Researcher: The target is the acyl-coenzyme A thioesterase THEM4 from Chloroflexota.

Target sequence: MSQSELERTYFQDGLHGSHCYGCGAWNDKGLRIKSFWDGDESVCIYQPEPYHAAMPPDVMNGGTIAAIIDCHGQCSAIANAYRTEGREVGDGDKIWYATASLTVNYRKPTRIDGPVTARARLAEKTDQKTLFAIDFFSHDGMLTCDATVLSLRVPDEWTDPTGLFQHL

Starting minibinder: MDPRSRELVRRIREAIAALKQIAAEAGSLPMSPLDTYKRAYEYYEEAMRLAEELLKRDPEALEGLRDEILEAKAVLDGLWQWVKSQ

Structure prediction before any mutation:
Amino acid sequence: MSQSELERTYFQDGLHGSHCYGCGAWNDKGLRIKSFWDGDESVCIYQPEPYHAAMPPDVMNGGTIAAIIDCHGQCSAIANAYRTEGREVGDGDKIWYATASLTVNYRKPTRIDGPVTARARLAEKTDQKTLFAIDFFSHDGMLTCDATVLSLRVPDEWTDPTGLFQHL
Amino acid sequence: MDPRSRELVRRIREAIAALKQIAAEAGSLPMSPLDTYKRAYEYYEEAMRLAEELLKRDPEALEGLRDEILEAKAVLDGLWQWVKSQ
């Protein structure tokens, strides 16, 4: 991975305080995926660990693949909304989406022995809904899964269930 | 103010002081700019968890911390802008 790639700010860096298992930068036991724009597509490159294996130890677990795809798609919905408003992710008023539907088609085994790539393209967007189509690749460039992630825009109050900031 | 509420106020102030110290030392710490921000944010999270408990127990005491909490949030916002400038 190039030095410039190591220095970039990823979508998840601006998702302040997220403890999500898949994408939370504040969850040191999670996957902590990192996503960035490549033109009109969003990209997540992820290096699996040996403990992300399926029953065969050289194949990635399907649930781990689904977690990467889910969070990459959901984070792409957030990042797309920020970009549409001309803001960097994490600047100004918070925009949040939650996953409403995840569909993953497992076409071929995904080998675990190198970094995997999720590439997402915006398929549909309304005021409340954002649908990303995602292709998932093993390190050798093989398309092993295709997926869709439907995300729904939610109010900031969903992230403050105590009402503390409203009280202040 | 009862002793538990006094303890919560003290701990909230300690967490805010810790995040402010990290922000004051930003760029001088043996950690990346992003890791610096993450650590400061963890102290803010601790302060907010304690403030949630204080709200239930003694809302007037929490109101007394309002400006300190808002200042802590402003410090974090500035630290985030600093991270992006690196």

Modeller: Every structure and outcome here comes from computational prediction, not from an assay.

Researcher: What do Y37H and Y41E do to the binder?

Modeller: Both tyrosines sit on helix 2 against the target's His16 and Trp26. Tyr37 hydrogen-bonds to that histidine, and Tyr41 also touches target Gly17. The predicted effect is strongly negative, and no reliable pose emerges. A smaller ring and a carboxylate probably cover this aromatic patch poorly. The starting design remains the parent, the one each variant builds on and is compared with.

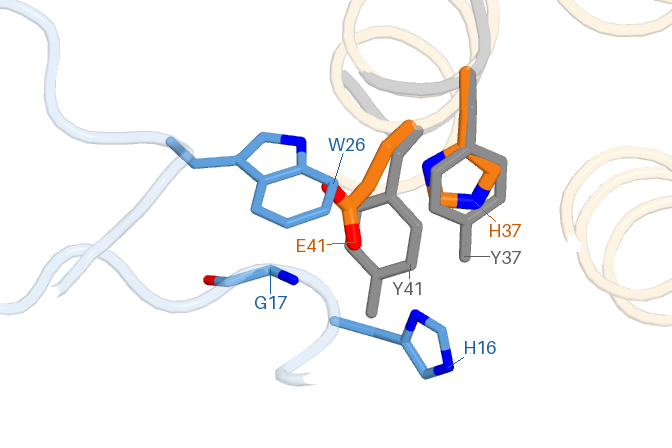
Y41E and Y37H are overlaid near target His16, Gly17 and Trp26, with old side chains gray, new ones orange and target residues blue. Here and below, any dashes link polar atoms that lie close in one sampled model; the discussion ignores those that don't recur across predictions.

Researcher: How about K38S, A51T and R66Y?

Modeller: Binder Lys38 packs and hydrogen-bonds at target Ala25 and Trp26, Ala51 touches target Leu164, and Arg66, on helix 3, bonds to the backbone of target Leu168. The effect is predicted to be strongly negative. The binder cannot be placed with confidence, and with several sites disturbed, the cause stays open.

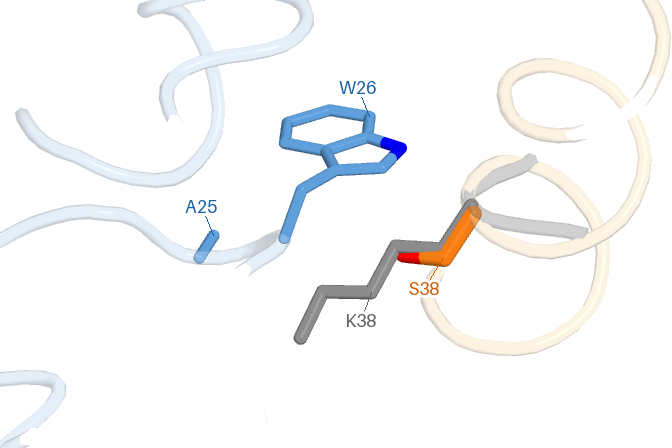
K38S is overlaid beside target Ala25 and Trp26.

Researcher: And E52K with P59V?

Modeller: Binder Glu52 rests on target Thr162, while Pro59 only grazes target His167. The predicted effect is negative. The pose is uncertain, so contacts offer no explanation.

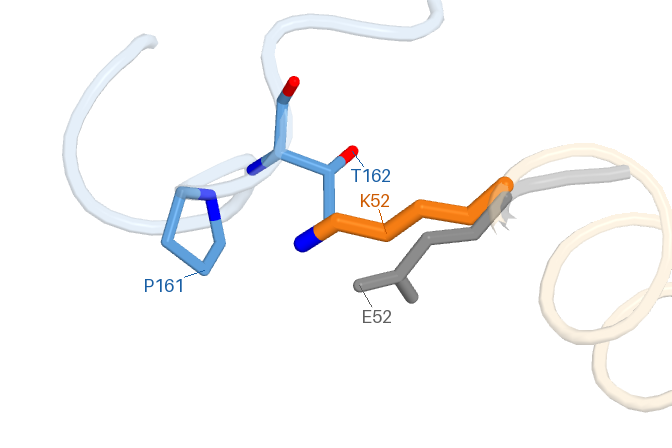
An overlay shows E52K with target Pro161 and Thr162.

Researcher: What happens with Y41V and E52N?

Modeller: Binder Tyr41 covers target His16, Gly17 and Trp26, and Glu52 meets target Thr162. This pair has a large negative predicted effect and leaves no dependable pose. Valine may be too short to replace the ring, and it suits helices poorly, though the asparagine could contribute too.

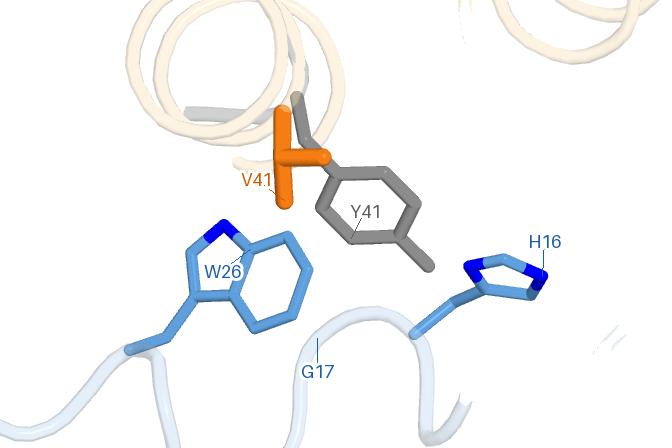
Y41V is superimposed near target His16, Gly17 and Trp26.

Researcher: What about Y37V and E45R?

Modeller: Binder Tyr37 hydrogen-bonds to target His16 and touches Trp26, while binder Glu45 bonds to target His19. The prediction is strongly negative, with no trustworthy placement. Valine cannot make the tyrosine's bond and arginine reverses a charge, so both histidine contacts may suffer.

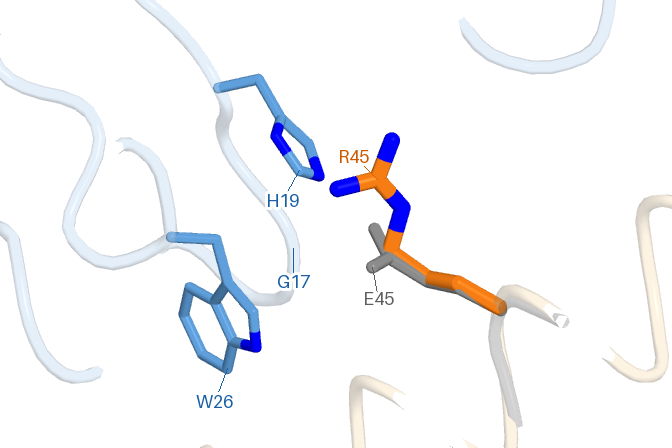
E45R is overlaid with target Gly17, His19 and Trp26.

Researcher: How does the variant with M48K and L50A fare?

Modeller: On helix 2, Met48 lies against target Leu164 and Phe165, whereas Leu50 has no stable target contact. The predicted effect is positive, and this variant becomes the parent. Lys48 hydrogen-bonds to the backbone of target Thr159 and lies along Asp160 and Phe165. The pose shifts, bringing binder Ala47 and Ala51 onto that phenylalanine and binder Glu52 near target Asp160, while binder Tyr37 loses its bond to target His16. Lysine plausibly fits because its hydrocarbon stem preserves packing while its amine reaches a carbonyl, although an indirect role for L50A remains possible.

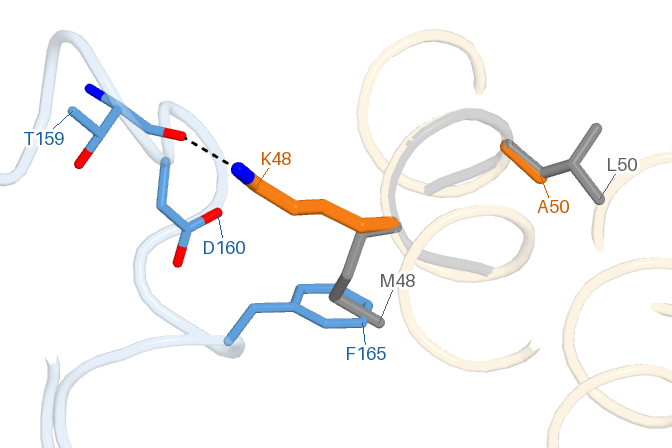
M48K and L50A appear in an overlay with target Thr159, Asp160 and Phe165.

Researcher: What follows from Y44S and A47L?

Modeller: In this parent, both binder residues touch target Phe165, and Tyr44 also bonds to its backbone. Together the substitutions have a negative predicted effect. Leu47 still meets the ring, but Ser44 makes no lasting contact, and binder Lys48 leaves target Asp160. Serine is probably too small to cover the phenylalanine, and leucine may also crowd it.

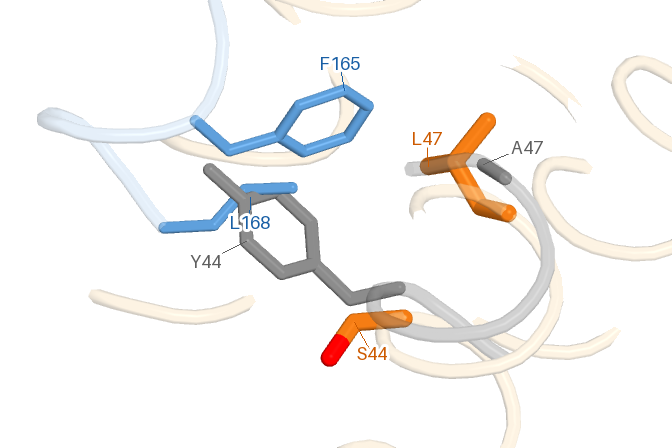
A47L and Y44S are shown with target Phe165 and Leu168.

Researcher: And K38R, Y41M and L62F together?

Modeller: Binder Lys38 touches target Trp26. Tyr41 spans the same patch and now bonds to the backbone of target His16, while binder Leu62, on helix 3, contacts target Thr162 and Leu164. The predicted effect is strongly negative, and the pose is unresolved. Hydrophobicity alone may be insufficient at position 41, but the other substitutions cloud that inference.

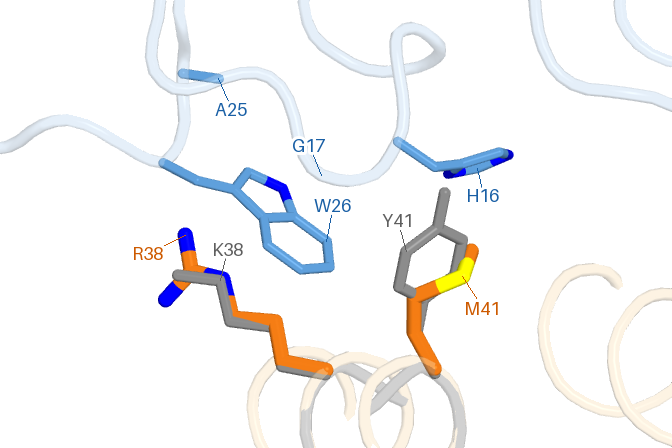
Y41M and K38R are superimposed by target His16, Gly17, Ala25 and Trp26.

Researcher: What do E52I and D77N bring?

Modeller: Binder Glu52 touches target Pro161 but sits near the like charge of target Asp160. Asp77, on helix 3, has no consistent partner on the target. Here the predicted effect is positive, and both substitutions enter the parent. Ile52 keeps the proline contact, and Asn77 meets target His167. Binder Tyr37 regains its bond to target His16, and binder Tyr41 and Tyr44 reach target Leu168 and His167, respectively. Removing negative charges probably helps against these acidic loops, and isoleucine suits proline's nonpolar ring, but neither substitution is tested alone.

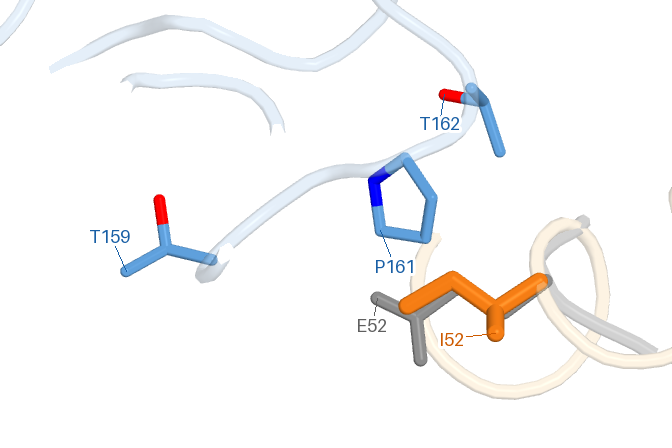
E52I is shown beside target Thr159, Pro161 and Thr162.

Researcher: How about L34S with Y44L?

Modeller: Binder Leu34 has no persistent contact by now. Tyr44 touches target Phe165 and His167 and bonds to the former's backbone. The predicted effect is neutral, so the parent stays. Ser34 remains off the target, and Leu44 keeps only the phenylalanine packing. This suggests that nonpolar bulk matters more at position 44 than the hydroxyl's bond.

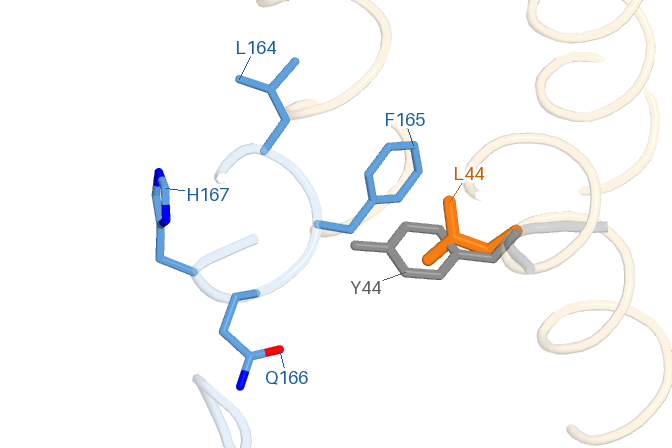
Y44L appears with target Leu164, Phe165, Gln166 and His167.

Researcher: What of Y37Q and I52E?

Modeller: Binder Tyr37 bonds to target His16 and leans on Trp26, while binder Ile52 covers target Pro161. A strongly negative effect is predicted. Gln37 touches the histidine without bonding, Glu52 again faces target Asp160, and binder Tyr41 loses its backbone bond. Reduced aromatic packing and renewed repulsion probably both count.

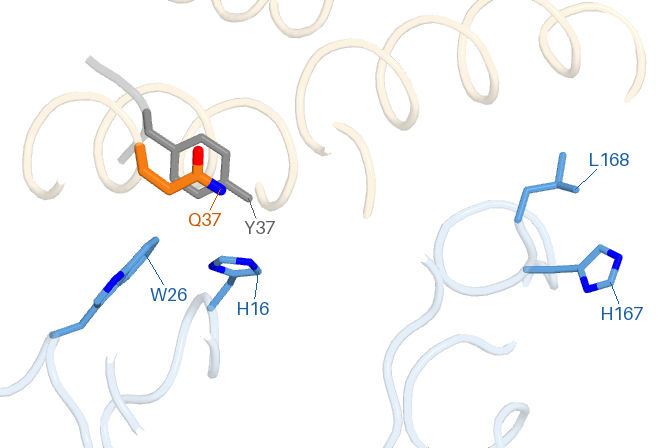
Y37Q is drawn among target His16, Trp26, His167 and Leu168.

Researcher: And Y41R with A47Y?

Modeller: Binder Tyr41 bridges target His16, Gly17, Trp26 and Leu168, and binder Ala47 sits against target Phe165. The predicted effect is negative by a wide margin, with no credible pose. Arginine may be a poor match for the ring's site, and tyrosine may not fit the alanine's space.

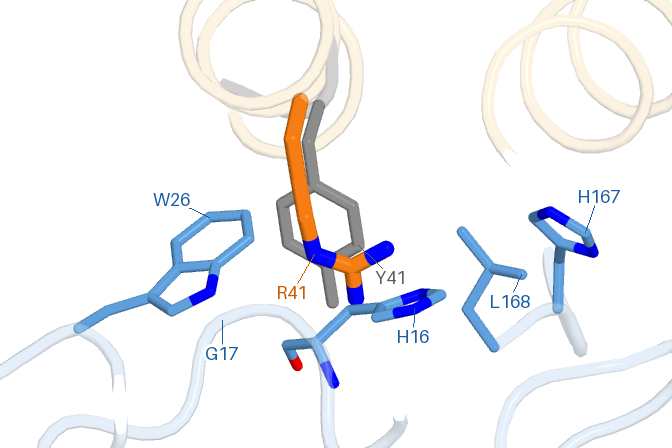
Y41R is overlaid among target His16, Gly17, Trp26, His167 and Leu168.

Researcher: What comes of Y44M, L70I and K73D?

Modeller: Binder Tyr44 contacts target Phe165 and His167. On helix 3, Leu70 just brushes target Leu164, while Lys73 forms a salt bridge with target Asp93, bonds to the backbone of target Gln166 and touches His167. The predicted effect comes out positive, making this the parent. Met44 packs against target Phe165 and Leu168, and Ile70 has no steady contact. Asp73 bonds to the backbone at target Gln166 and His167, and binder Asn77 gains a bond to the backbone of target Gly92.

Researcher: Even though a salt bridge gives way to like charges?

Modeller: Yes. A short carboxylate can accept hydrogen bonds from neighbouring backbone amides, which may outweigh the repulsion. Alternatively, the flexible methionine may supply much of the gain, since the substitutions arrive together.

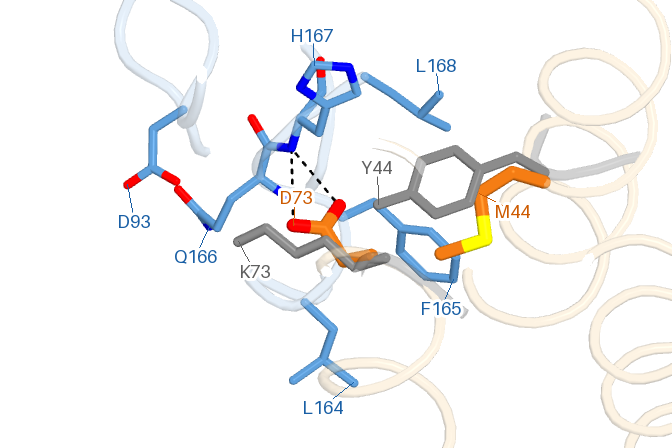
K73D and Y44M are shown with target Asp93 and Leu164 through Leu168.

Researcher: What do Y41H and D73E do?

Modeller: Binder Tyr41 bonds to the backbone of target His16 amid its packing contacts, and Asp73 holds the backbone of target Gln166 and His167. The effect is negative in the prediction. His41 keeps most of the packing but loses the bond and target Gly17. Glu73 bonds only to target His167, although it no longer lies close to target Asp93. Side-chain length probably matters at both sites, even when the chemistry is similar.

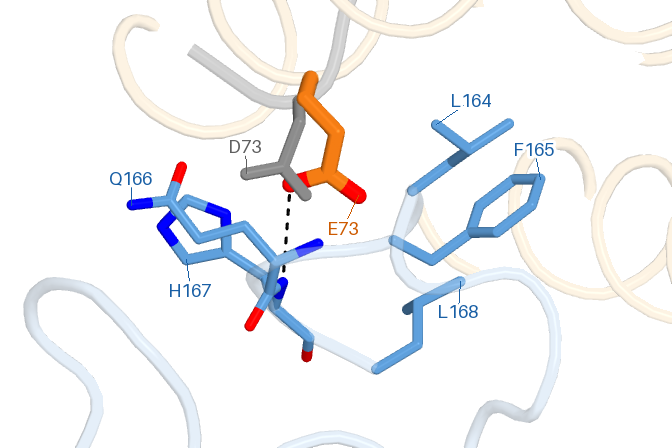
D73E appears beside target Leu164 through Leu168.

Researcher: How about A18S, R49E and G78A?

Modeller: These binder positions lie on helices 1, 2 and 3, respectively, and none regularly touches the target. The predicted effect is essentially nil, and the parent is kept. The new residues also stay out of contact, which likely explains the tolerance.

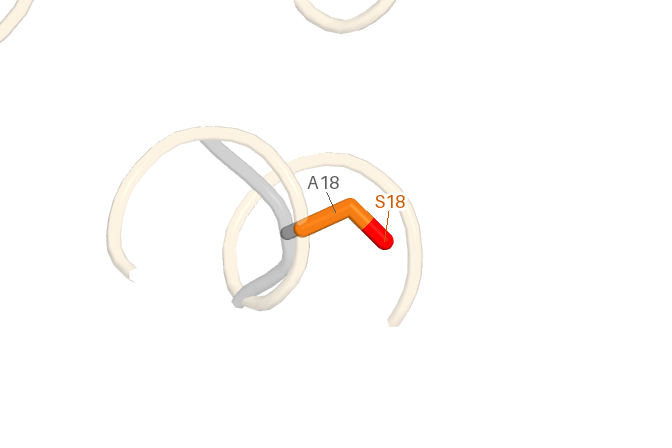
A18S is shown with no target residue near enough to draw.

Researcher: And K38Y, A47F and D73I?

Modeller: Binder Lys38 touches target Trp26, Ala47 meets target Phe165, and Asp73 bonds to the target's C-terminal backbone. Their replacement has a strongly negative predicted effect, and no pose is convincing. Isoleucine's side chain cannot hydrogen-bond, and the added rings may crowd the interface.

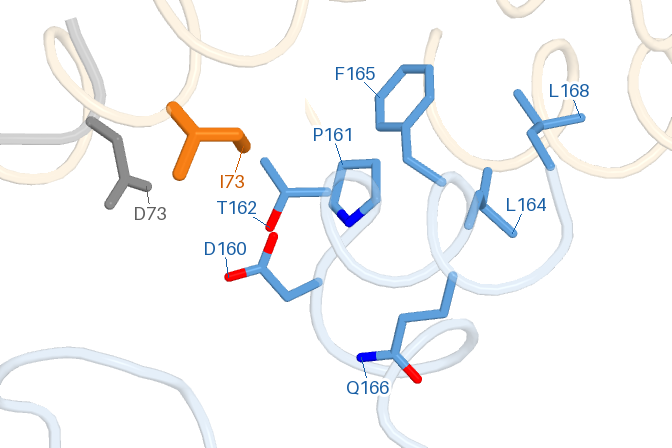
D73I is overlaid near target residues including Leu164, Phe165, Gln166 and Leu168.

Researcher: What about Y37Q with N77D?

Modeller: Binder Tyr37 now bonds to both target His16 and His167. Asn77 touches the latter and bonds to the backbone of target Gly92. The predicted effect is negative. Gln37 bonds to target His16 and the backbone of target Asp13, while Asp77 trades the glycine bond for one to target His167. However, binder Tyr41 and Asp73 each lose a backbone bond, so the new contacts may come at the expense of better ones.

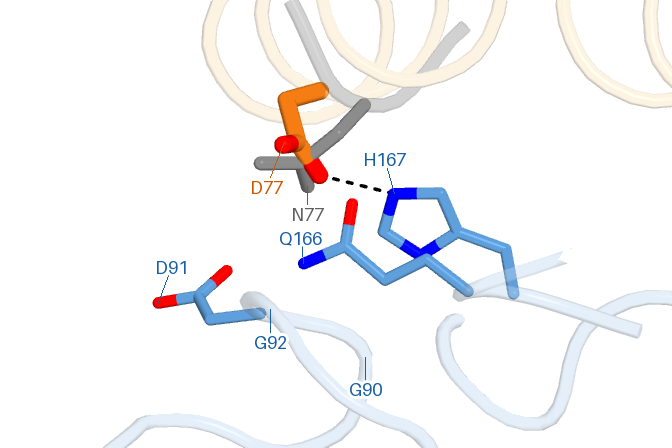
N77D is drawn with target Gly90, Asp91, Gly92, Gln166 and His167.

Researcher: Which design is best overall?

Modeller: The parent carrying Y44M, M48K, L50A, E52I, L70I, K73D and D77N. Against the start, the predicted effect is strongly positive, and the interface is modelled with confidence.

Final sequence: MDPRSRELVRRIREAIAALKQIAAEAGSLPMSPLDTYKRAYEYMEEAKRAAIELLKRDPEALEGLRDEIIEADAVLNGLWQWVKSQ

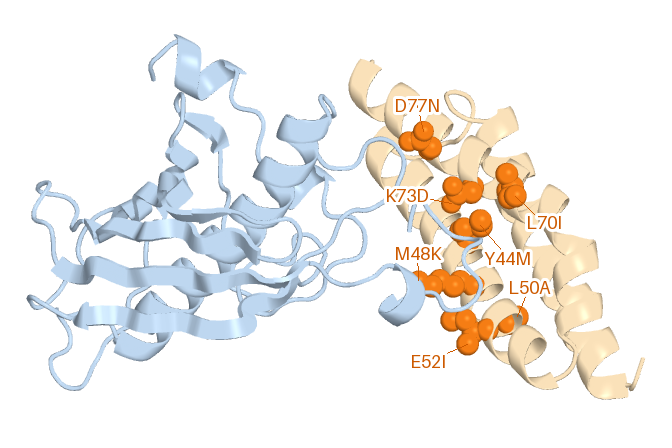
The whole final complex shows the target in pale blue and the binder in pale orange, with side chains that differ from the start as orange spheres.

Researcher: So what does this target want from a binder?

Modeller: The predictions favor tyrosines at binder positions 37 and 41, supplying rings and hydrogen bonds around target His16, with binder Lys38 against target Trp26. Around target Phe165, they favor a sizeable hydrophobic residue at 44, a small one at 47, and a lysine at 48 that also reaches the backbone. Isoleucine at 52 suits target Pro161.

On helix 3, they favor short backbone-bonding residues, aspartate at 73 and asparagine at 77. Binder Leu62 and Ile69 cover target Leu164, while binder Trp80, Gln81 and Lys84 engage target Asp91, though of these only Leu62 is ever varied.

Because substitutions always come in groups, these preferences are inferences. The predictions argue against replacing either tyrosine, enlarging Ala47, shrinking position 44 to serine, or putting acidic side chains at 52 and 77, near the target's acidic loops.